# Mutating an antibody Fv against a HigA family antidote protein

The starting design is an antibody Fv that sits on a largely helical, charged face of a HigA family addiction module antidote protein from Alphaproteobacteria. All structures and outcomes here are computed, and no binding has been measured.

Target: MSMAKPSRPGEMIKNMLDELEITVTAAAKALKVARQTLNNLLNNEGASISPEMALRLEVVLGSTAGNWLRMQANYDEFSIRKNAGKIQKGLKKIDSEAA

Starting design: VH: EVQLVQSGAEVKKPGESLKISCKGSGYIFDDYIIGWVRQMPGKGLEWMGIIWPGDSDTRYSPSFQGQVTISADKSISTAYLQWSSLKASDTAMYYCARLREIGRELTVDIWGQGTMVTVSS VL: DIQMTQSPSTLSASVGDRVTITCRASQSISSYLAWYQQRPGKAPKLLIYKASTLQSGVPSRFSGSGSGTEFTLTISSLQPDDFATYYCQHEDDSSEHGTFGQGTKVEIK

In silico complex, binder last:
Amino acid sequence: MSMAKPSRPGEMIKNMLDELEITVTAAAKALKVARQTLNNLLNNEGASISPEMALRLEVVLGSTAGNWLRMQANYDEFSIRKNAGKIQKGLKKIDSEAA
Amino acid sequence: EVQLVQSGAEVKKPGESLKISCKGSGYIFDDYIIGWVRQMPGKGLEWMGIIWPGDSDTRYSPSFQGQVTISADKSISTAYLQWSSLKASDTAMYYCARLREIGRELTVDIWGQGTMVTVSS
Amino acid sequence: DIQMTQSPSTLSASVGDRVTITCRASQSISSYLAWYQQRPGKAPKLLIYKASTLQSGVPSRFSGSGSGTEFTLTISSLQPDDFATYYCQHEDDSSEHGTFGQGTKVEIK
């Protein structure tokens, strides 16, 4: 079963800021984080949401911290699937029955 | 009312220093990026650089890196463009611009009235 | 670097004409494009952002369209105040300030 490409949380945040017409600088102030911290989350494909950031986002932008963290997890899983062949090569399920 | 008001026209000689100003009013100054745009006589618009006034993070277009200094004093809602040694080729109109950074959008929504700088022998 | 090319460079038109100005990006910029108007002797003014969203206070005769690499600004019925130079600008945050097109001057015929 193939998975559709999930949204990166940084992209979702950008879309929400655009809809709300809030600047990145104003959002960082509301989140009580440095502007560069938020900018990195928004623009760096490798940046991820921390549990603390998820709680800040819940209050400032809405949704729930859990939803933010699940979005990050979905994106991370989609991303690692590109390397599944290399990573899983030669691995076997642990068999609970002795031969 | 949101405004950017620039300092007045300047007539200078090559080698002189100059600092022109851009004062923002009617909004939270350090929530927005301020940029500087050059327009040489009869030519188009060119980005010189931008500043985030809240933390003074500054980025220059490559052709202007090392040629000018962009700074801001957020306590008086003012950004500056500065030359240490003017050249005749610096003769141009200079605009300050408020950039609206909303999501991925970097749009100038407010322009200053412009400052004409004339540098001649 | 993303380059923005406008066409035509100069356009002659009469009051009442429908005017179309084109802006082409050297690579896809999605819909992150703004249009500015500069009347002679005046500062530029924002007309359209996100390719097609009209700025507050701009007359409805102005419209924008396009995505990817090709964008248009249309003036449905040219008015005397519309004789000006028009600039497109790439507004993607990856370049932090974008790039202007070279301008299109709309002159009275």

Numbering is sequential along each chain. Binder residues are marked VH or VL, and unmarked residues are the target's. CDR-H1 meets Thr23, Ala26 and Lys29, while CDR-H2 gathers around Arg35. CDR-H3 lies along the stretch from Glu11 to Val24, with VL adding salt bridges to Lys14 and Asp18.

## The charged edges

Round 1 pairs VH Asp31Tyr with VH Asp55Val. What happens without these aspartates, the first touching Thr23 and Ala26 and pairing with Lys29, the second pairing with Arg35? The variant scores far below the starting design and has no reliable pose. Removing two acids that face positive residues is a likely cause.

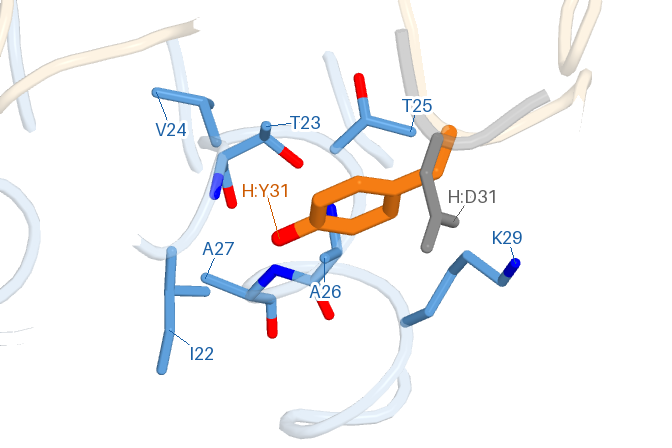
VH Asp31Tyr is overlaid on the earlier pose near Thr23, Ala26 and Lys29, with the old side chain gray, the new one orange and target residues blue. Each close-up shows one of several predicted models, with close polar atoms joined by dashes; the text goes by what most predictions agree on, which may be fewer bonds.

Can VH Asp55Asn, VH Asp57Glu and VL Asp93Asn stand in for two salt bridges to Arg35 and one to Lys14? Round 2 scores below the running best, with an uncertain pose. Asparagine keeps aspartate's shape without its charge, which may matter, but the three effects cannot be separated.

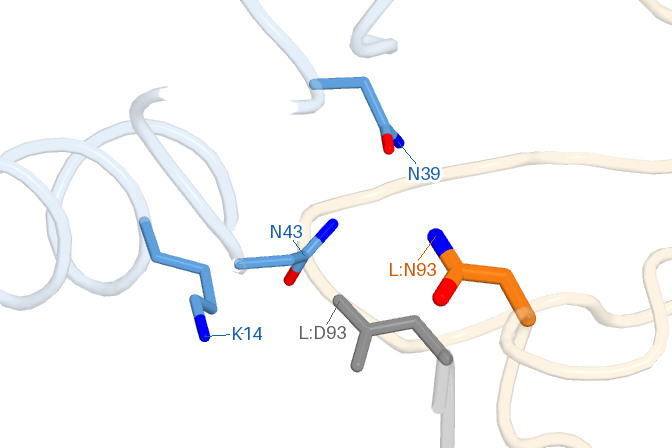
VL Asp93Asn is shown with Lys14, Asn39 and Asn43.

## CDR-H3 and the surrounding loops

Round 3 combines VH Asp31Leu, VH Glu101Tyr and VH Arg104Lys. The old residues respectively pair with Lys29, bond backbone to backbone with Val24, and pair with Glu11 while resting on Lys14. How do their replacements fare? They score far below the running best, and no dependable placement emerges. Leucine cannot pair with Lys29, and lysine offers fewer hydrogen bonds than arginine, so several losses may add up.

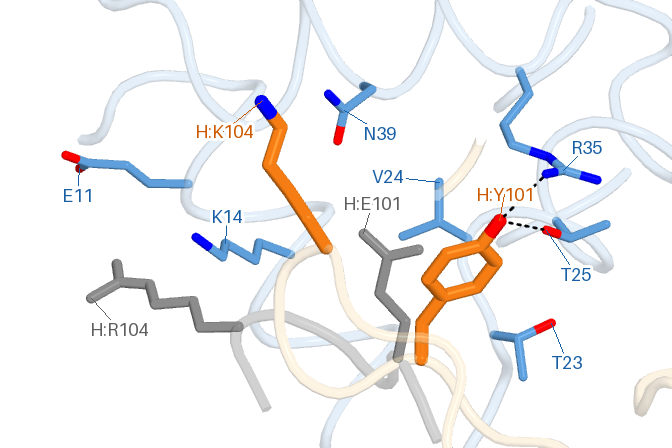
VH Glu101Tyr and VH Arg104Lys are shown with Glu11, Lys14 and Val24.

What follows in round 4, when VH Asp55Pro replaces a partner of Arg35 and VH Ile102Tyr replaces a residue nestled against Asp18, Glu21, Ile22 and Thr23? The design scores below the running best, its position unresolved. Proline removes a charge and constrains the backbone, while tyrosine may be too bulky.

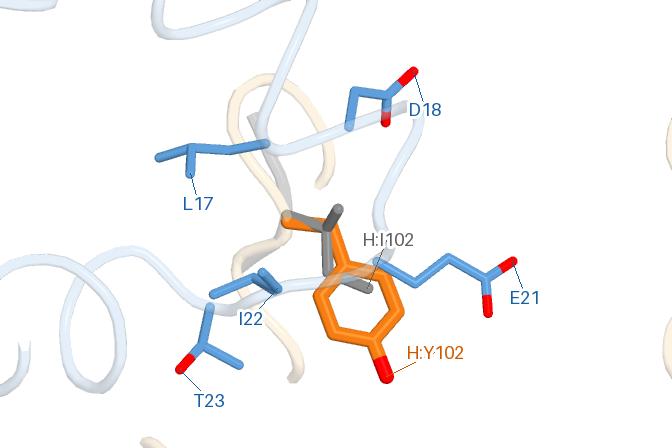
VH Ile102Tyr is shown with Leu17, Asp18, Glu21, Ile22 and Thr23.

Round 5 makes VH Asp31Leu, VH Asp57Tyr and VH Gly103Leu. The aspartates pair with Lys29 and Arg35, and the glycine just grazes Lys14, Leu17, Asp18, Ile22 and Val24. Does more hydrophobic surface suit these sites? This combination scores far below the running best, without a trustworthy pose. Two acids are gone, and leucine may crowd the space that glycine occupies.

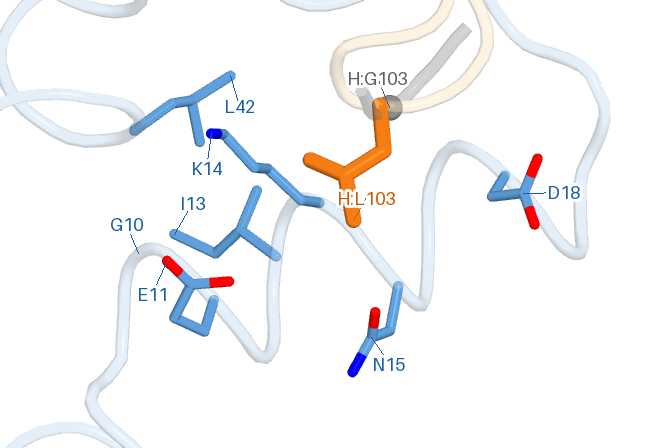
VH Gly103Leu is overlaid on the earlier pose near Lys14, Asn15 and Asp18.

How do VH Asp30Glu, VH Arg104Ser and VL Lys50Tyr perform where the old residues form salt bridges to Lys29, Glu11 and Asp18, respectively? Round 6 scores far below the running best and cannot be placed with confidence. The first mutation keeps its charge, so the loss of two positive partners for target acids is the more natural suspect.

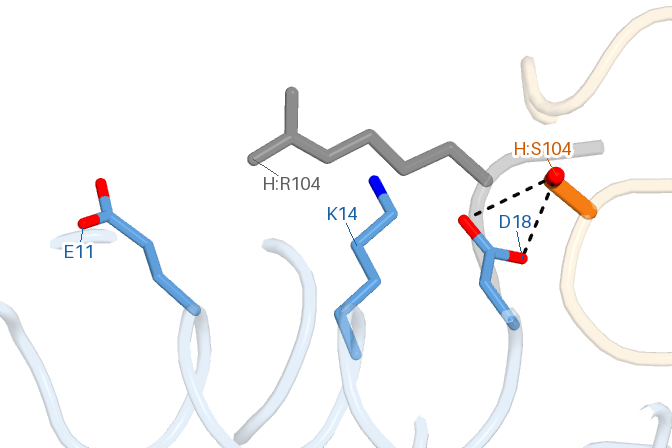
VH Arg104Ser is shown with Glu11, Lys14 and Asp18.

In round 7, can the polar side chains of VH Asp31His and VH Asp55Gln replace the acids facing Lys29 and Arg35? The pair scores far below the running best, again with no settled pose. Together with round 1, this suggests that at least one site needs negative charge or aspartate's compact shape.

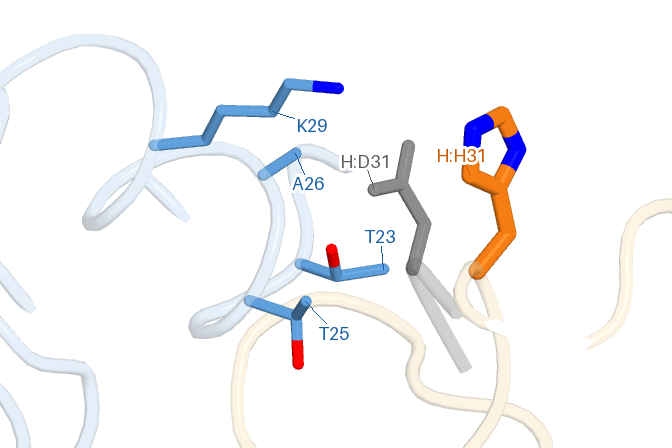
VH Asp31His is shown with Thr23, Thr25, Ala26 and Lys29.

Round 8 brings together VH Asp57Glu, at a partner of Arg35, and VH Ile102Thr, at the residue lying against Asp18 and Glu21 through Thr23. What do a longer acid and a small hydroxyl-bearing residue do? They score far above the starting design, and this variant becomes the running best.

VH Glu57 keeps the Arg35 salt bridge and hydrogen-bonds to Gln36. VH Thr102 hydrogen-bonds to Asp18 and still touches Glu21. Elsewhere, VH Arg104 bonds to Asn15 and VL Tyr49 engages Glu21, while VL Asp93 loses Lys14. Threonine plausibly suits these acidic surroundings by offering a hydrogen bond that isoleucine cannot, though neither mutation is tested alone.

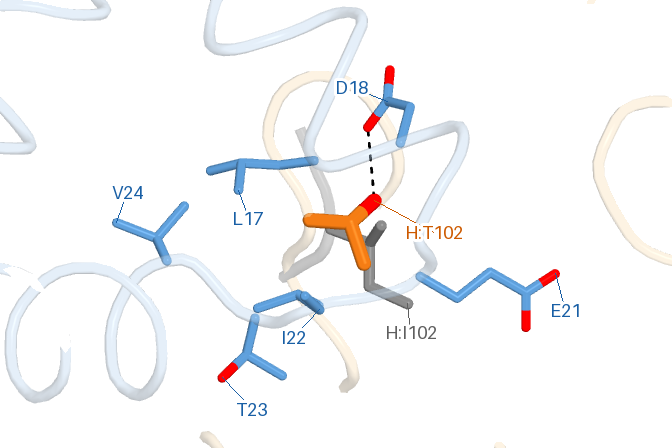
VH Ile102Thr is shown with Leu17, Asp18, Glu21 and Ile22.

## In and around the CDR3 loops

Neither residue changed in round 9 touches the target steadily. Do VH Leu106Ile and VL Glu96Asn make a difference? The variant scores above the running best, and both are carried forward. The new residues also lack steady contacts, but VH Arg100 now rests against Glu21 and VH Thr102 against Leu17. A subtle repositioning of CDR-H3 could explain this.

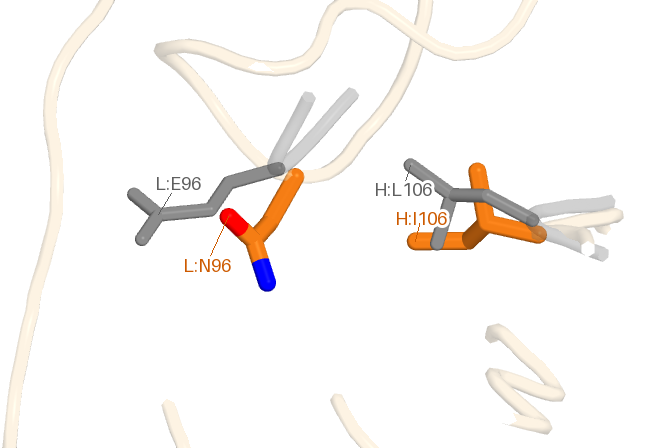
VH Leu106Ile and VL Glu96Asn are shown, with no target residue close enough to draw.

Round 10 tries VH Glu101Met and VH Arg104Asn. The glutamate lies against Val24 and bonds to its backbone. The arginine bonds to Glu11 and Asn15 and touches Asp18 and the like-charged Lys14. How does a neutral pair compare? It scores far below the running best.

VH Met101 keeps the backbone bond but loses the packing. VH Asn104 bonds to Asn15 and Asp18 but loses Glu11. VH Asp30 also loses Lys29, and round 9's new contacts disappear. The lost salt bridges probably outweigh the added hydrogen bonds to Asp18.

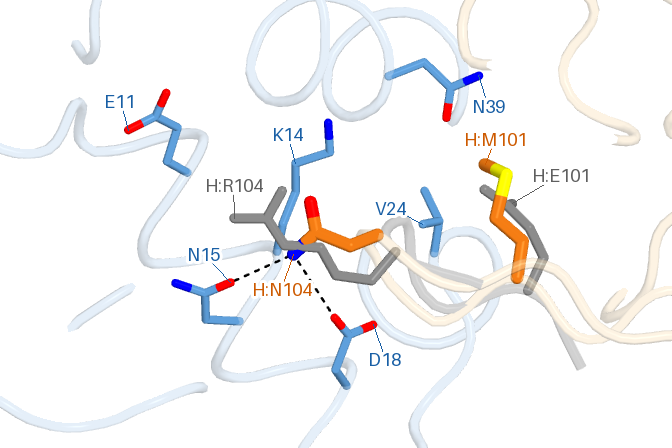
VH Arg104Asn and VH Glu101Met are shown with Glu11, Lys14, Asn15, Asp18 and Val24.

VH Glu105 sits near the like-charged Asp18, while VL Ser31 and VL Asp93 currently make no steady contact. What comes of VH Glu105Leu, VL Ser31Asn and VL Asp93Ser in round 11? The trio scores above the running best and takes its place.

VH Leu105 packs against Asp18, and both new VL residues stay clear of the target. The backbones of VH Gly103 and VH Arg104 now bond to Asp18, and VH Thr102 touches Ile22. VH Arg104 gives up its Asp18 packing and its bond to the Glu11 backbone, and VL Lys50 its bond to the Asp18 backbone. Relief of charge repulsion is a likely explanation, although the VL mutations may contribute.

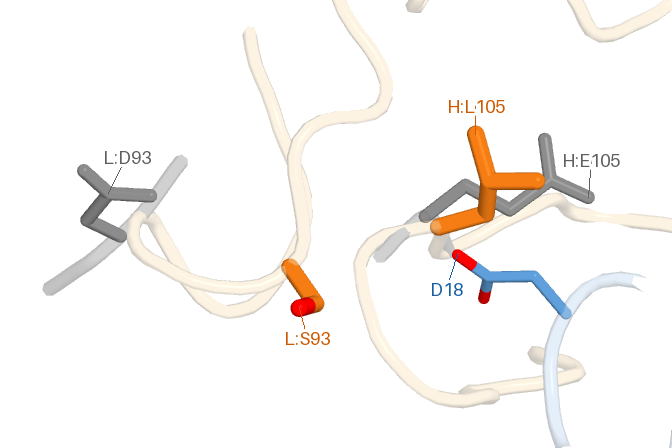
VH Glu105Leu and VL Asp93Ser are shown, with Asp18 the only target residue drawn.

## Across the VH loops

In round 12, what happens when VH Asp31Val replaces a partner of Lys29 and VH Thr102Arg replaces the threonine bonded to Asp18? The result scores far below the running best, with no credible pose. Arginine could complement nearby acids but may not fit, and valine cannot form a salt bridge.

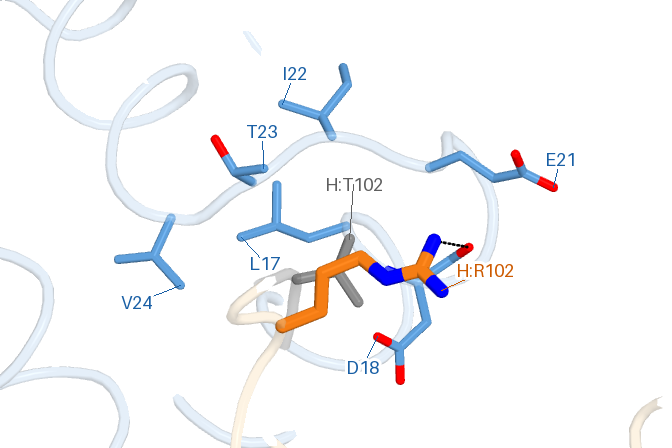
VH Thr102Arg is shown with Leu17, Asp18, Glu21 and Ile22.

Round 13 alters two residues without steady target contacts. Do VH Thr58Ile and VH Asp109Thr matter? The variant scores about level with the running best and is not kept. Neither new residue engages the target, and losing the hydrogen bond from VH Asp55 to Gln36 has little apparent effect.

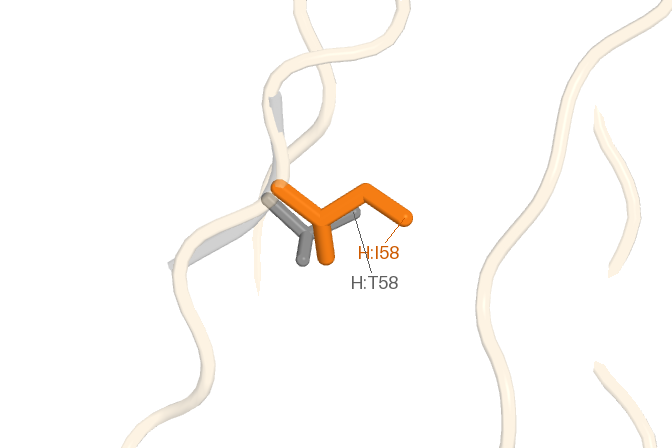
VH Thr58Ile is shown, with no target residue near enough to include.

Can serine serve in round 14, where VH Glu57Ser replaces a partner of Arg35 and VH Thr102Ser a residue bonded to Asp18 and packed among Leu17, Glu21 and Ile22? The design scores far below the running best, and its placement is uncertain. The first mutation removes a charge and the second a methyl group available for packing, and either could be costly.

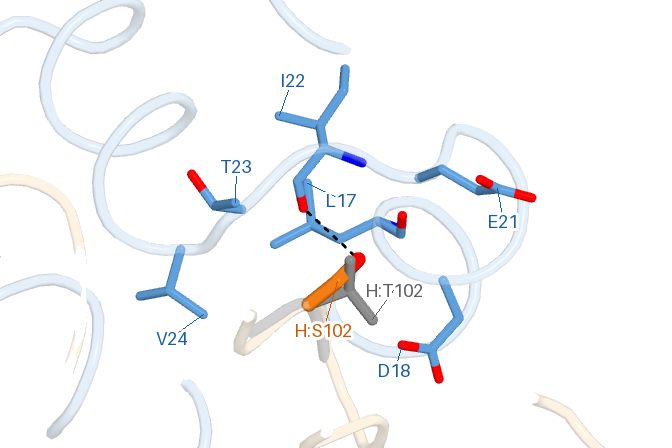
VH Thr102Ser is shown with Leu17, Asp18, Glu21 and Ile22.

Round 15 makes VH Trp52Gln and VH Asp55Tyr. The tryptophan lies against Arg35, and the aspartate bonds to Arg35 and Gln36. How does this rearrangement fare? It scores far below the running best and yields no convincing pose. Arg35 probably benefits from the original arrangement of an aromatic face with acids beside it.

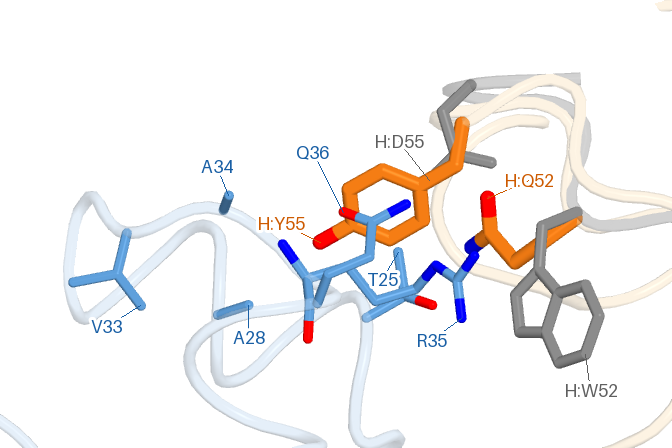
VH Asp55Tyr and VH Trp52Gln are overlaid on the earlier pose near Arg35 and Gln36.

## What the target wants

The best design overall comes from round 11 and scores far above the start, with a confidently predicted interface. It carries VH Asp57Glu, VH Ile102Thr, VH Glu105Leu, VH Leu106Ile, VL Ser31Asn, VL Asp93Ser and VL Glu96Asn.

Final design: VH: EVQLVQSGAEVKKPGESLKISCKGSGYIFDDYIIGWVRQMPGKGLEWMGIIWPGDSETRYSPSFQGQVTISADKSISTAYLQWSSLKASDTAMYYCARLRETGRLITVDIWGQGTMVTVSS VL: DIQMTQSPSTLSASVGDRVTITCRASQSISNYLAWYQQRPGKAPKLLIYKASTLQSGVPSRFSGSGSGTEFTLTISSLQPDDFATYYCQHEDSSSNHGTFGQGTKVEIK

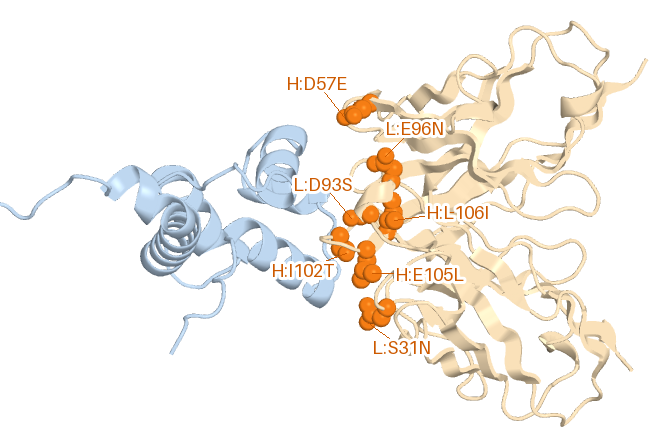
The final complex is shown with the target pale blue, the binder pale orange and side chains that differ from the start as orange spheres.

The predictions favor acids at VH positions 30 and 31 facing Lys29, and VH Asp55 and VH Glu57 beside VH Trp52 around Arg35. In CDR-H3 they favor a backbone bond from VH Glu101 to Val24, compact VH Thr102 and VH Gly103 at Asp18, VH Arg104 reaching Glu11, and uncharged VH Leu105. VH Arg100 and VL Tyr49 hold Glu21.

They disfavor neutralizing the partners of Lys29, Arg35 or Glu11, adding bulk at VH positions 102 and 103, and placing an acid beside Asp18. Because every round changes several residues, each preference is an inference from combinations.